A cysteine set beside a proline in a surface loop marked the binding site on the catalytic chain of a eukaryotic ferredoxin-thioredoxin reductase. Nearby helices presented both hydrophobic and charged side chains to the binder, a 123-residue nanobody. Computation, not experiment, underlay every structure and every effect on binding described here.

Target sequence: MDLKNTKKVAQKNKLEKGTRIKEMHNFAELYAKKTNTFFCLDPSITSVIISGLADYKERYELPLCPCRNFRSERVEIELNFWICPCVAMRERKECHCKLFVRPEDPDASQTQKIPLSTVYHNLIYNLYT

Starting nanobody: EVQLLESGGGEVQPGGSLRLSCAASGFSLRLNNMSWYRQAPGKQREWVSVIKFRGSTDYAESVKGRFTISRDNAKNTLYLQMSSLRAEDTAVYYCAKHRGLLYREDAEDVDYWGQGTLVTVKP

The predicted pose of the binder on its target:
């Protein structure tokens, strides 16, 4: 009984996380294309940032920037400065997380796509190795 | 397996300095948010400082200007440089790894702790 309940809860939680990750993954690919920016050379960073946006969107219903320290997320949501894509990214194409990288930046990859399977693989690898 | 091993604690005179280290294994420091916490005798564990995975830092008001958090991603090691130490800084200091990229000063988002290292500032 306890093992069966544990599997059901874990499967439900995995599905809910997967939905938010898929949403942020889709946003990231569409926005990179729209702005003519690229993912960084290290897909582990891209994957972790997508997961962090998903965590914030799940907790606060808005994808706050995972690189910034917030003392009050409620105040930051009202200010709308650090909700992804943040003001710096919208106005100057400056993403301090390096989720979106200008093509002239040496940290830029040649891609605006990352397979969703790669995102999940990188998240698991970084937690268990 | 995730491990956090603190070192560098000891006895120091008021106004002195110490540098704490936390050797991490089983995960990449560069992809995670890391904190120092401390616990004085008879008190609750309190947050001291954080360094986020992209390098931004923050500090509790009681230590701001005196303590500096840093890391060496190549050595997978977290540091806390403590200066101008006071008697009220006496505590066991803990290295902490946060779960995911969420950050909160309370320990709710901490998934791994080190064993702690004792800092004693003599009166």
């Amino acid at each position: 009984m306890d093992l069966k309940n544990t599997k059901k809860v874990a499967q439900k939680n995995k599905l809910e996380k997967g939905t938010r990750i898929k949403e942020m993954h889709n946003f990231a690919e569409l926005y990179a294309k729209k702005t003519n920016t690229f993912f960084c050379l290290d897909p582990s960073i891209t994957s972790v940032i997508i997961s962090g946006l998903a965590d914030y969107k799940e907790r606060y219903e808005l994808p706050l920037c995972p690189c910034r320290n917030f003392r009050s997320e409620r105040v930051e949501i009202e200010l709308n400065f650090w909700i992804c894509p943040c003001v710096a990214m919208r106005e100057r194409k400056e993403c301090h997380c390096k989720l979106f990288v200008r093509p002239e930046d040496p940290d830029a990859s040649q891609t605006q796509k990352i397979p969703l399977s790669t995102v999940y693989h990188n998240l698991i690898y970084n937690l268990y190795t | 397996e995730v491990q956090l091993l603190e070192s560098g604690g000891g006895e120091v005179q008021p106004g002195g300095s110490l540098r704490l280290s936390c050797a991490a294994s089983g995960f990449s420091l560069r992809l995670n948010n890391m904190s120092w916490y401390r616990q004085a005798p008879g008190k609750q564990r309190e947050w001291v400082s954080v360094i986020k995975f992209r390098g931004s830092t923050d500090y509790a008001e009681s230590v701001k200007g005196r303590f500096t958090i840093s890391r060496d991603n190549a050595k997978n090691t977290l540091y806390l440089q403590m200066s101008s130490l006071r008697a009220e800084d006496t505590a066991v200091y803990y290295c902490a790894k946060h779960r995911g990229l969420l950050y909160r000063e309370d320990a709710e988002d901490v998934d791994y702790w080190g064993q702690g290292t004792l800092v004693t500032v003599k009166p």

## Mutant 1: D58Q

D58Q removed the charge from a CDR2 aspartate that formed a salt bridge with the target's Arg71. Relative to the starting design, it greatly weakened the predicted association and was discarded. The mutant could not be placed reliably on the target, so the loss of the ion pair without a compensating contact was only a possible cause.

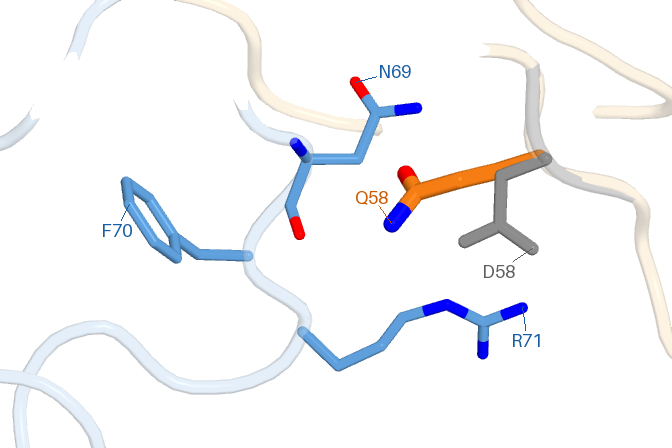
D58Q laid onto the earlier pose, with the old side chain gray, the new one orange, and target residues Asn69, Phe70 and Arg71 blue. Throughout, dashed lines are the polar contacts of just the one model drawn; the discussion ignores those that don't recur across predictions.

## Mutant 2: R54M

In CDR2, Arg54 lay against the target's Ile45, Cys67 and Lys98 and hydrogen-bonded to the backbone of Cys97. With R54M, predicted binding got better, and the substitution was kept. Methionine only grazed Ile45 and Cys97, and the binder's Leu31 lost its packing against target Asn126, so the contacts did not explain the gain. A neutral chain may have suited this largely nonpolar spot better than a positive charge beside Lys98.

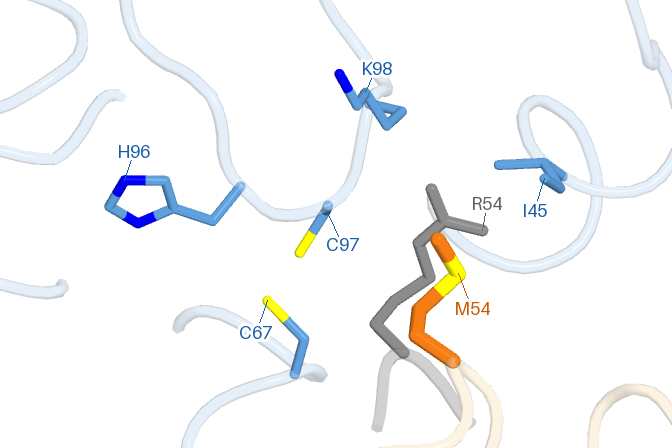
R54M with target residues Ile45, Cys67, His96, Cys97 and Lys98.

## Mutant 3: F53W

F53W enlarged the CDR2 ring that rested on the target's Ile49, Pro66 and Cys67. According to the structural model, it sharply decreased binding, and phenylalanine stayed. No dependable arrangement of the complex emerged, but the indole was plausibly too large for this patch.

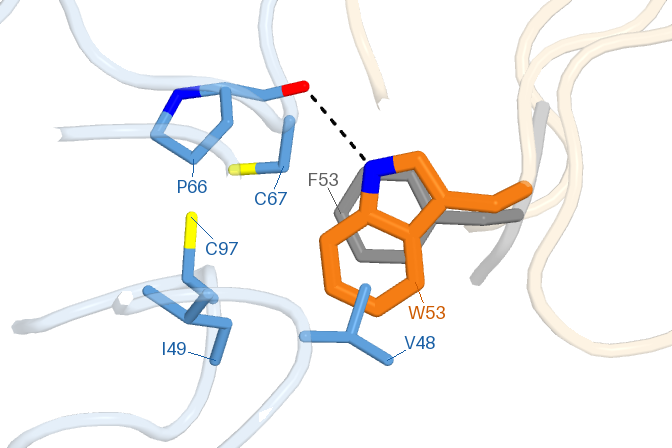
F53W with target residues Val48, Ile49, Pro66 and Cys67.

## Mutant 4: S56D

S56D replaced a CDR2 serine that had no persistent target contact at this stage. Once it was made, the binder was expected to grip about as tightly as the best design so far, and it was not adopted. The aspartate merely brushed the target's Cys67, apparently finding no partner for its carboxylate.

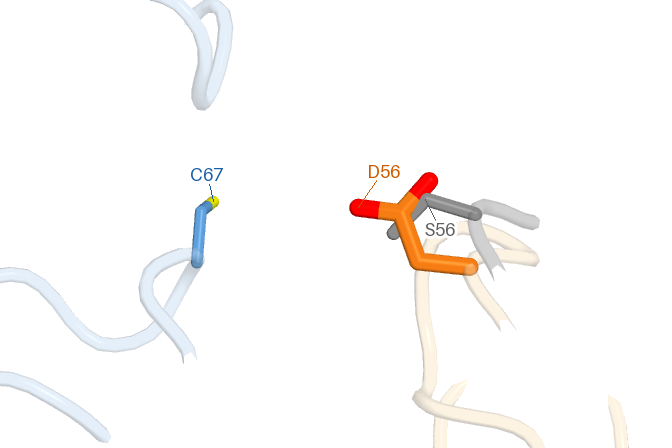
S56D beside target residue Cys67.

## Mutant 5: F27Y/R104K

F27Y/R104K altered two loops. Phe27 in CDR1 shared a backbone hydrogen bond with target Thr129. Arg104 in CDR3 formed a salt bridge with the target's Glu73 and a hydrogen bond with Tyr60, but lay near the like charge of Arg59. When the pair was introduced, predicted binding improved, and both were carried forward.

Tyr27 leaned on target Leu127, Lys104 kept only the Glu73 bridge, and the binder's Glu108 gained a bridge to Arg59. Reduced repulsion and new packing could each have helped, though their shares could not be separated.

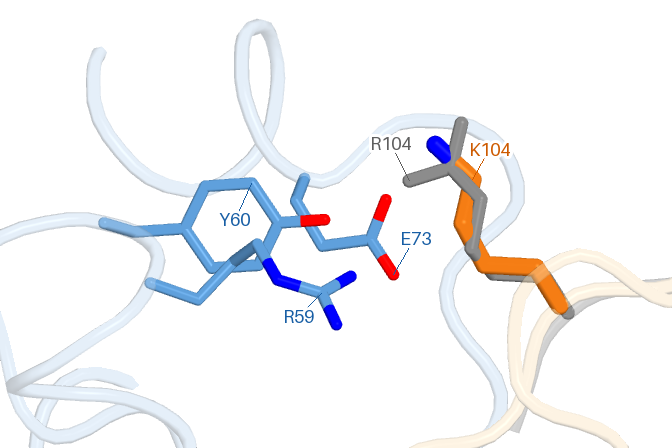
R104K with target residues Arg59, Tyr60 and Glu73.

## Mutant 6: K52D/F53Y

K52D/F53Y changed adjacent CDR2 residues. Lys52 hydrogen-bonded to the target backbone at Pro66 and Arg68 and both bonded to and lay against Asn69, while Phe53 covered the target's Ile49, Pro66 and Cys67. Relative to the best design so far, the pair severely weakened the computed association and was dropped.

The binding geometry was uncertain. Aspartate cannot replace lysine as a donor to backbone carbonyls, and a tyrosine hydroxyl may have been costly to bury, so either could have been responsible.

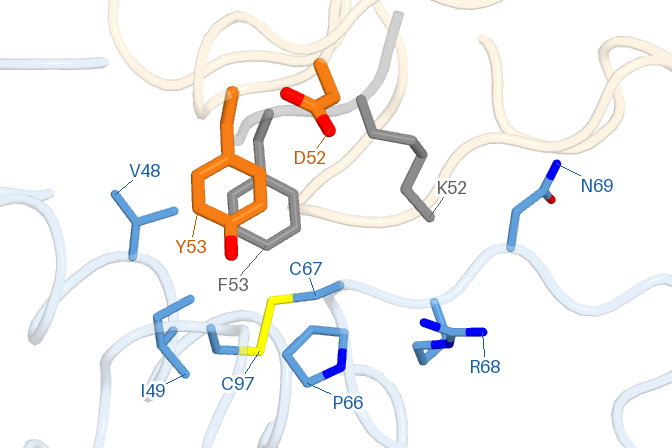
K52D/F53Y with target residues Ile49, Pro66, Cys67, Arg68 and Asn69.

## Mutant 7: F53I

F53I exchanged the ring lying on the target's Ile49, Pro66 and Cys67 for a smaller, branched side chain. Here modelled binding got better, and the mutant became the best design so far.

Ile53 settled against target Val48, Ile49 and Cys67. The binder's Met54 gained packing with target His96 and Cys97, and its Ser56 bonded to the Cys67 backbone, although binder Leu31 and Lys52 let go of target Ser44 and Asn69, respectively. The smaller residue probably allowed its CDR2 neighbors to sit closer.

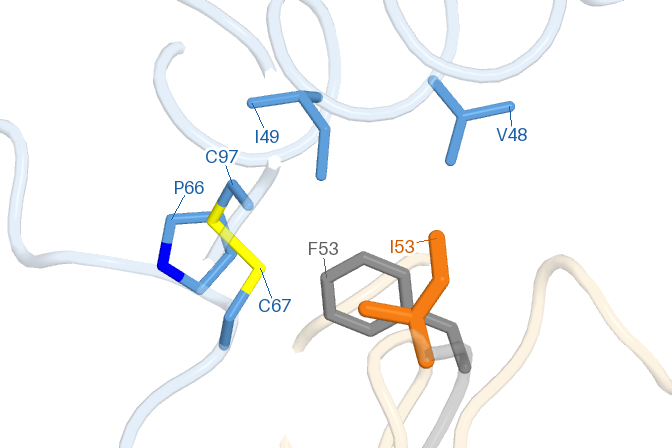
F53I with target residues Val48, Ile49, Pro66, Cys67 and Cys97.

## Mutant 8: S28N/I53F/Y103F

S28N/I53F/Y103F involved all three CDRs. Ser28 skimmed target Asn126 and Thr129, Ile53 rested on target Val48, Ile49 and Cys67, and Tyr103 lightly met target Tyr56 and Glu73. According to the model, the combination decreased binding, and it was set aside.

Asn28 hydrogen-bonded to Thr129 and Phe103 grazed Tyr56. Phe53 resumed its former contacts, while the binder's Met54 lost its packing against target Cys67, His96 and Cys97. This suggested that the ring again hindered its neighbor, though the other substitutions may have contributed.

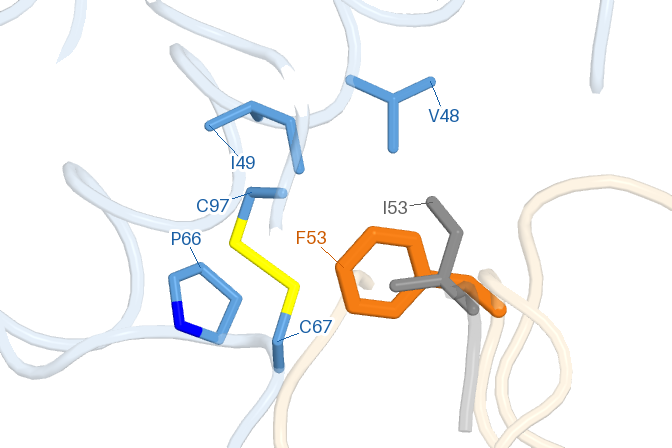
I53F with target residues Val48, Ile49, Pro66, Cys67 and Cys97.

## Mutant 9: S56A/L101K/D109S

S56A/L101K/D109S replaced three interface residues. Ser56 hydrogen-bonded to the target's His96 and Cys67 backbone. In CDR3, Leu101 nestled among target Val48, Ile49, Gly52 and Pro66, and Asp109 paired with target Arg59. Once these changes were made, the predicted grip was far looser, and none was kept.

Ala56 made only glancing contacts, Ser109 had no steady partner, and Lys101 lay along target Val48, Ser51 and Gly52. Lost polar bonds and a charge on a hydrophobic surface were both likely costs.

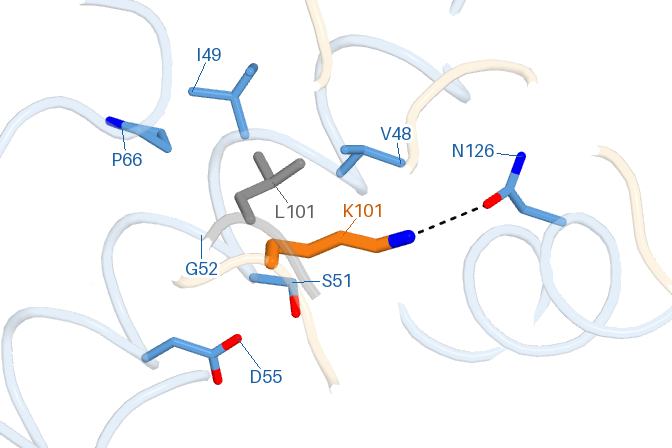
L101K with target residues Val48, Ile49, Ser51, Gly52, Asp55 and Pro66.

## Mutant 10: R30E

R30E reversed the charge of the CDR1 arginine that formed a salt bridge with the target's Asp42. When it was introduced, computed binding weakened greatly, so arginine was retained. The model gave no trustworthy placement, but an attraction had presumably become a repulsion between carboxylates.

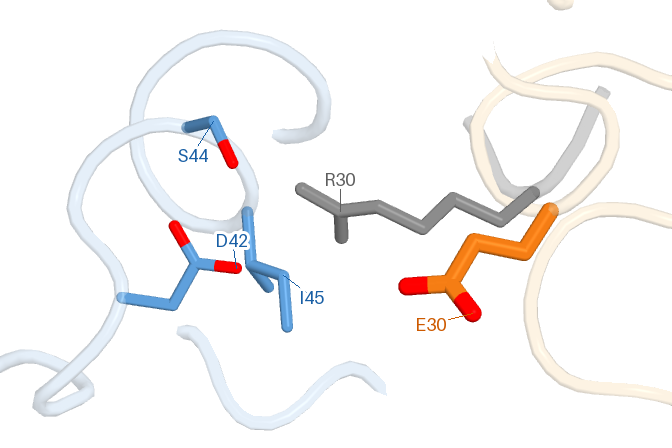
R30E with target residues Asp42, Ser44 and Ile45.

## Mutant 11: Y27F/K104G

Y27F/K104G removed the hydroxyl of Tyr27, by then only skirting the target's Asn126, Leu127 and Thr129, and the side chain of Lys104, which paired with target Glu73. Relative to the best design so far, it weakened the predicted association and was rejected.

Phe27 kept the same light contacts, whereas Gly104 held none steadily. The missing salt bridge was the likelier cause, evidently not offset by new backbone hydrogen bonds elsewhere in CDR3.

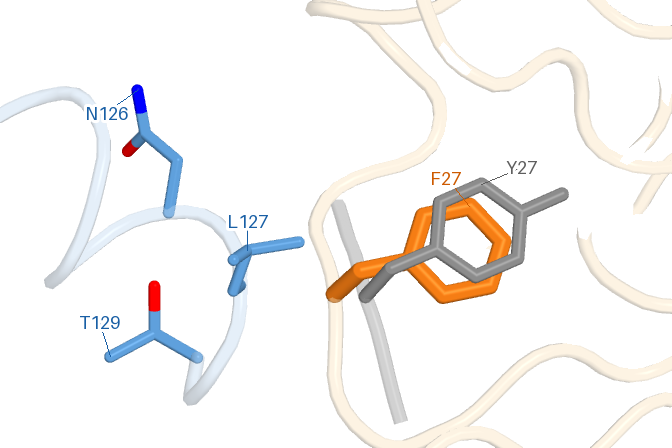
Y27F with target residues Asn126, Leu127 and Thr129.

## Mutant 12: L102W

Leu102 in CDR3 lay across Asp55, Tyr56 and Arg59 on a target helix. With L102W, predicted binding got worse, and leucine remained. Tryptophan retained Tyr56 and Arg59 but not Asp55, and the binder's Ser56 and Asp109 lost their bonds to target His96 and Arg59, respectively. The added bulk may have shifted the binder enough to break these links.

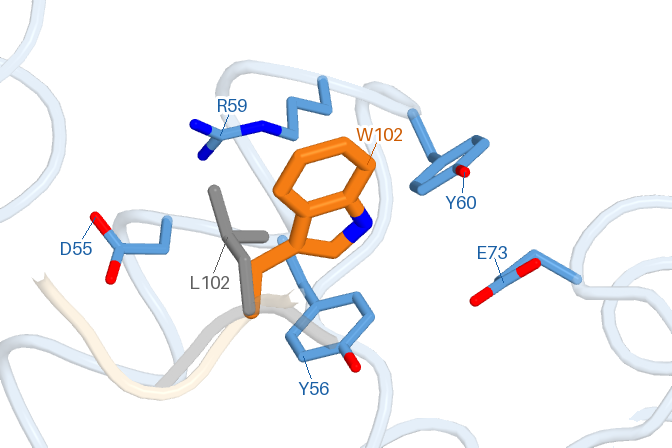
L102W with target residues Asp55, Tyr56, Arg59 and Tyr60.

## Mutant 13: S56D/D58Y/H98Y

Before S56D/D58Y/H98Y, the binder's Ser56 hydrogen-bonded to target His96 and the Cys67 backbone, its Asp58 paired with target Arg71, and its His98 had no lasting target contact. According to the structural model, the combination increased binding, and all three were carried forward.

Asp56 both hydrogen-bonded to and pressed against His96, Tyr58 lay on target Asn69, and Tyr98 still lacked a steady partner. Binder Ile53 lost its packing against target Ile49. Tyrosine's broad face may have repaid the lost salt bridge as glutamine had not. Since S56D alone had been neutral earlier, any benefit from it probably depended on its surroundings.

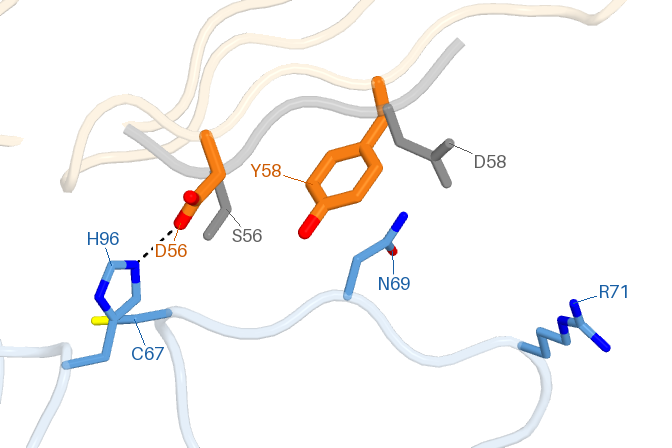
S56D/D58Y with target residues Cys67, Asn69, Arg71 and His96.

## Mutant 14: D56A

D56A removed the carboxylate that engaged the target's His96. Once it was made, the binder was expected to grip more loosely, so aspartate stayed. Ala56 only brushed target Cys67, and although the binder's Lys52 and Ile53 gained packing, this apparently did not make up for losing the histidine contact.

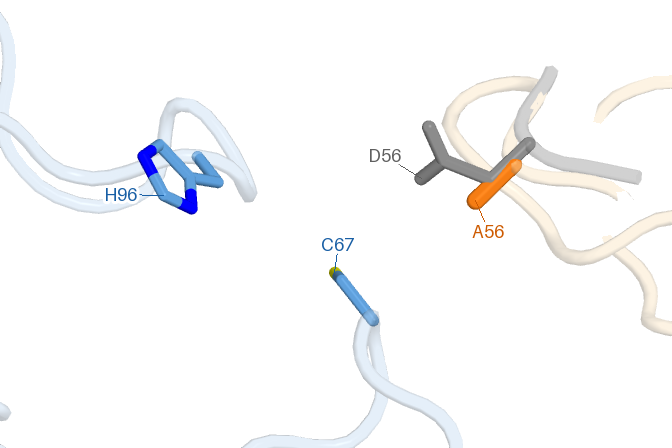
D56A with target residues Cys67 and His96.

## Mutant 15: Y58V/G100R

Y58V/G100R shrank the residue resting on target Asn69 and enlarged a CDR3 glycine that scarcely reached target Asp55. When the pair was introduced, predicted binding weakened sharply, and neither was kept.

Val58 still met Asn69, while Arg100 lay against Asp55 but approached the target's Lys17. Charge repulsion, lost glycine flexibility and the smaller surface of valine were all possible causes.

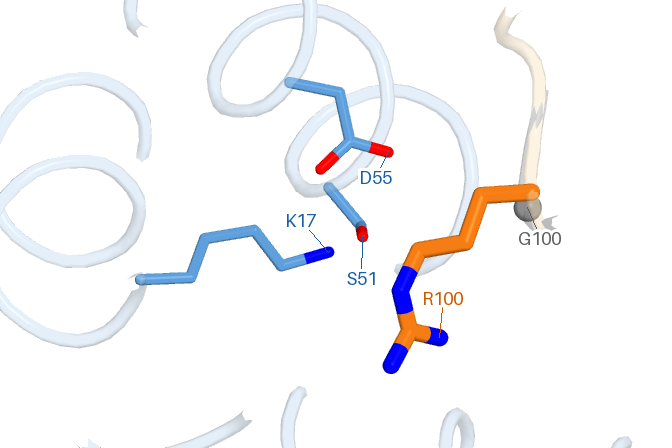
G100R with target residues Lys17, Ser51 and Asp55.

## The resulting design

Mutant 13 was the best design overall. It carried F27Y/F53I/R54M/S56D/D58Y/H98Y/R104K and was predicted to bind far better than the starting nanobody, with a confidently modelled interface.

Final sequence: EVQLLESGGGEVQPGGSLRLSCAASGYSLRLNNMSWYRQAPGKQREWVSVIKIMGDTYYAESVKGRFTISRDNAKNTLYLQMSSLRAEDTAVYYCAKYRGLLYKEDAEDVDYWGQGTLVTVKP

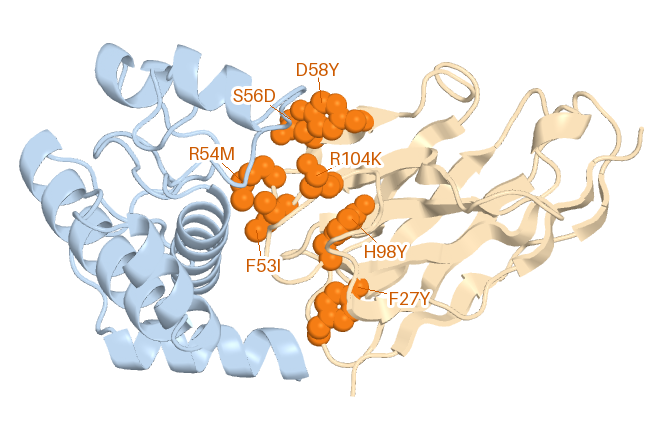
The final complex, with the target pale blue, the binder pale orange, and side chains that differ from the start as orange spheres.

The predictions favored a hydrophobic center of moderately sized side chains. The binder's Leu31, Leu101 and Leu102 covered the target's helical surface from Ile45 to Arg59, and its Met54 reached target Ile45, Cys67, His96 and Cys97. Isoleucine was preferred to aromatic rings at binder position 53, perhaps for the room it left, since it was not among the main contacts of the final model.

Around this center, the models favored matched polar groups. Binder Arg30, Lys104 and Asp109 paired with target Asp42, Glu73 and Arg59, respectively. In CDR2, Lys52 donated hydrogen bonds to the target backbone, Asp56 engaged target His96, and Tyr58 covered target Asn69, while CDR1 held the target's C-terminal end through backbone bonds and Tyr27. The predictions argued against tryptophan at binder positions 53 and 102, charge reversal at 30, alanine at 56 and glutamine at 58. With less certainty, because these came in combinations, they also disfavored an acid at 52, a positive charge at 100 or 101, and glycine at 104.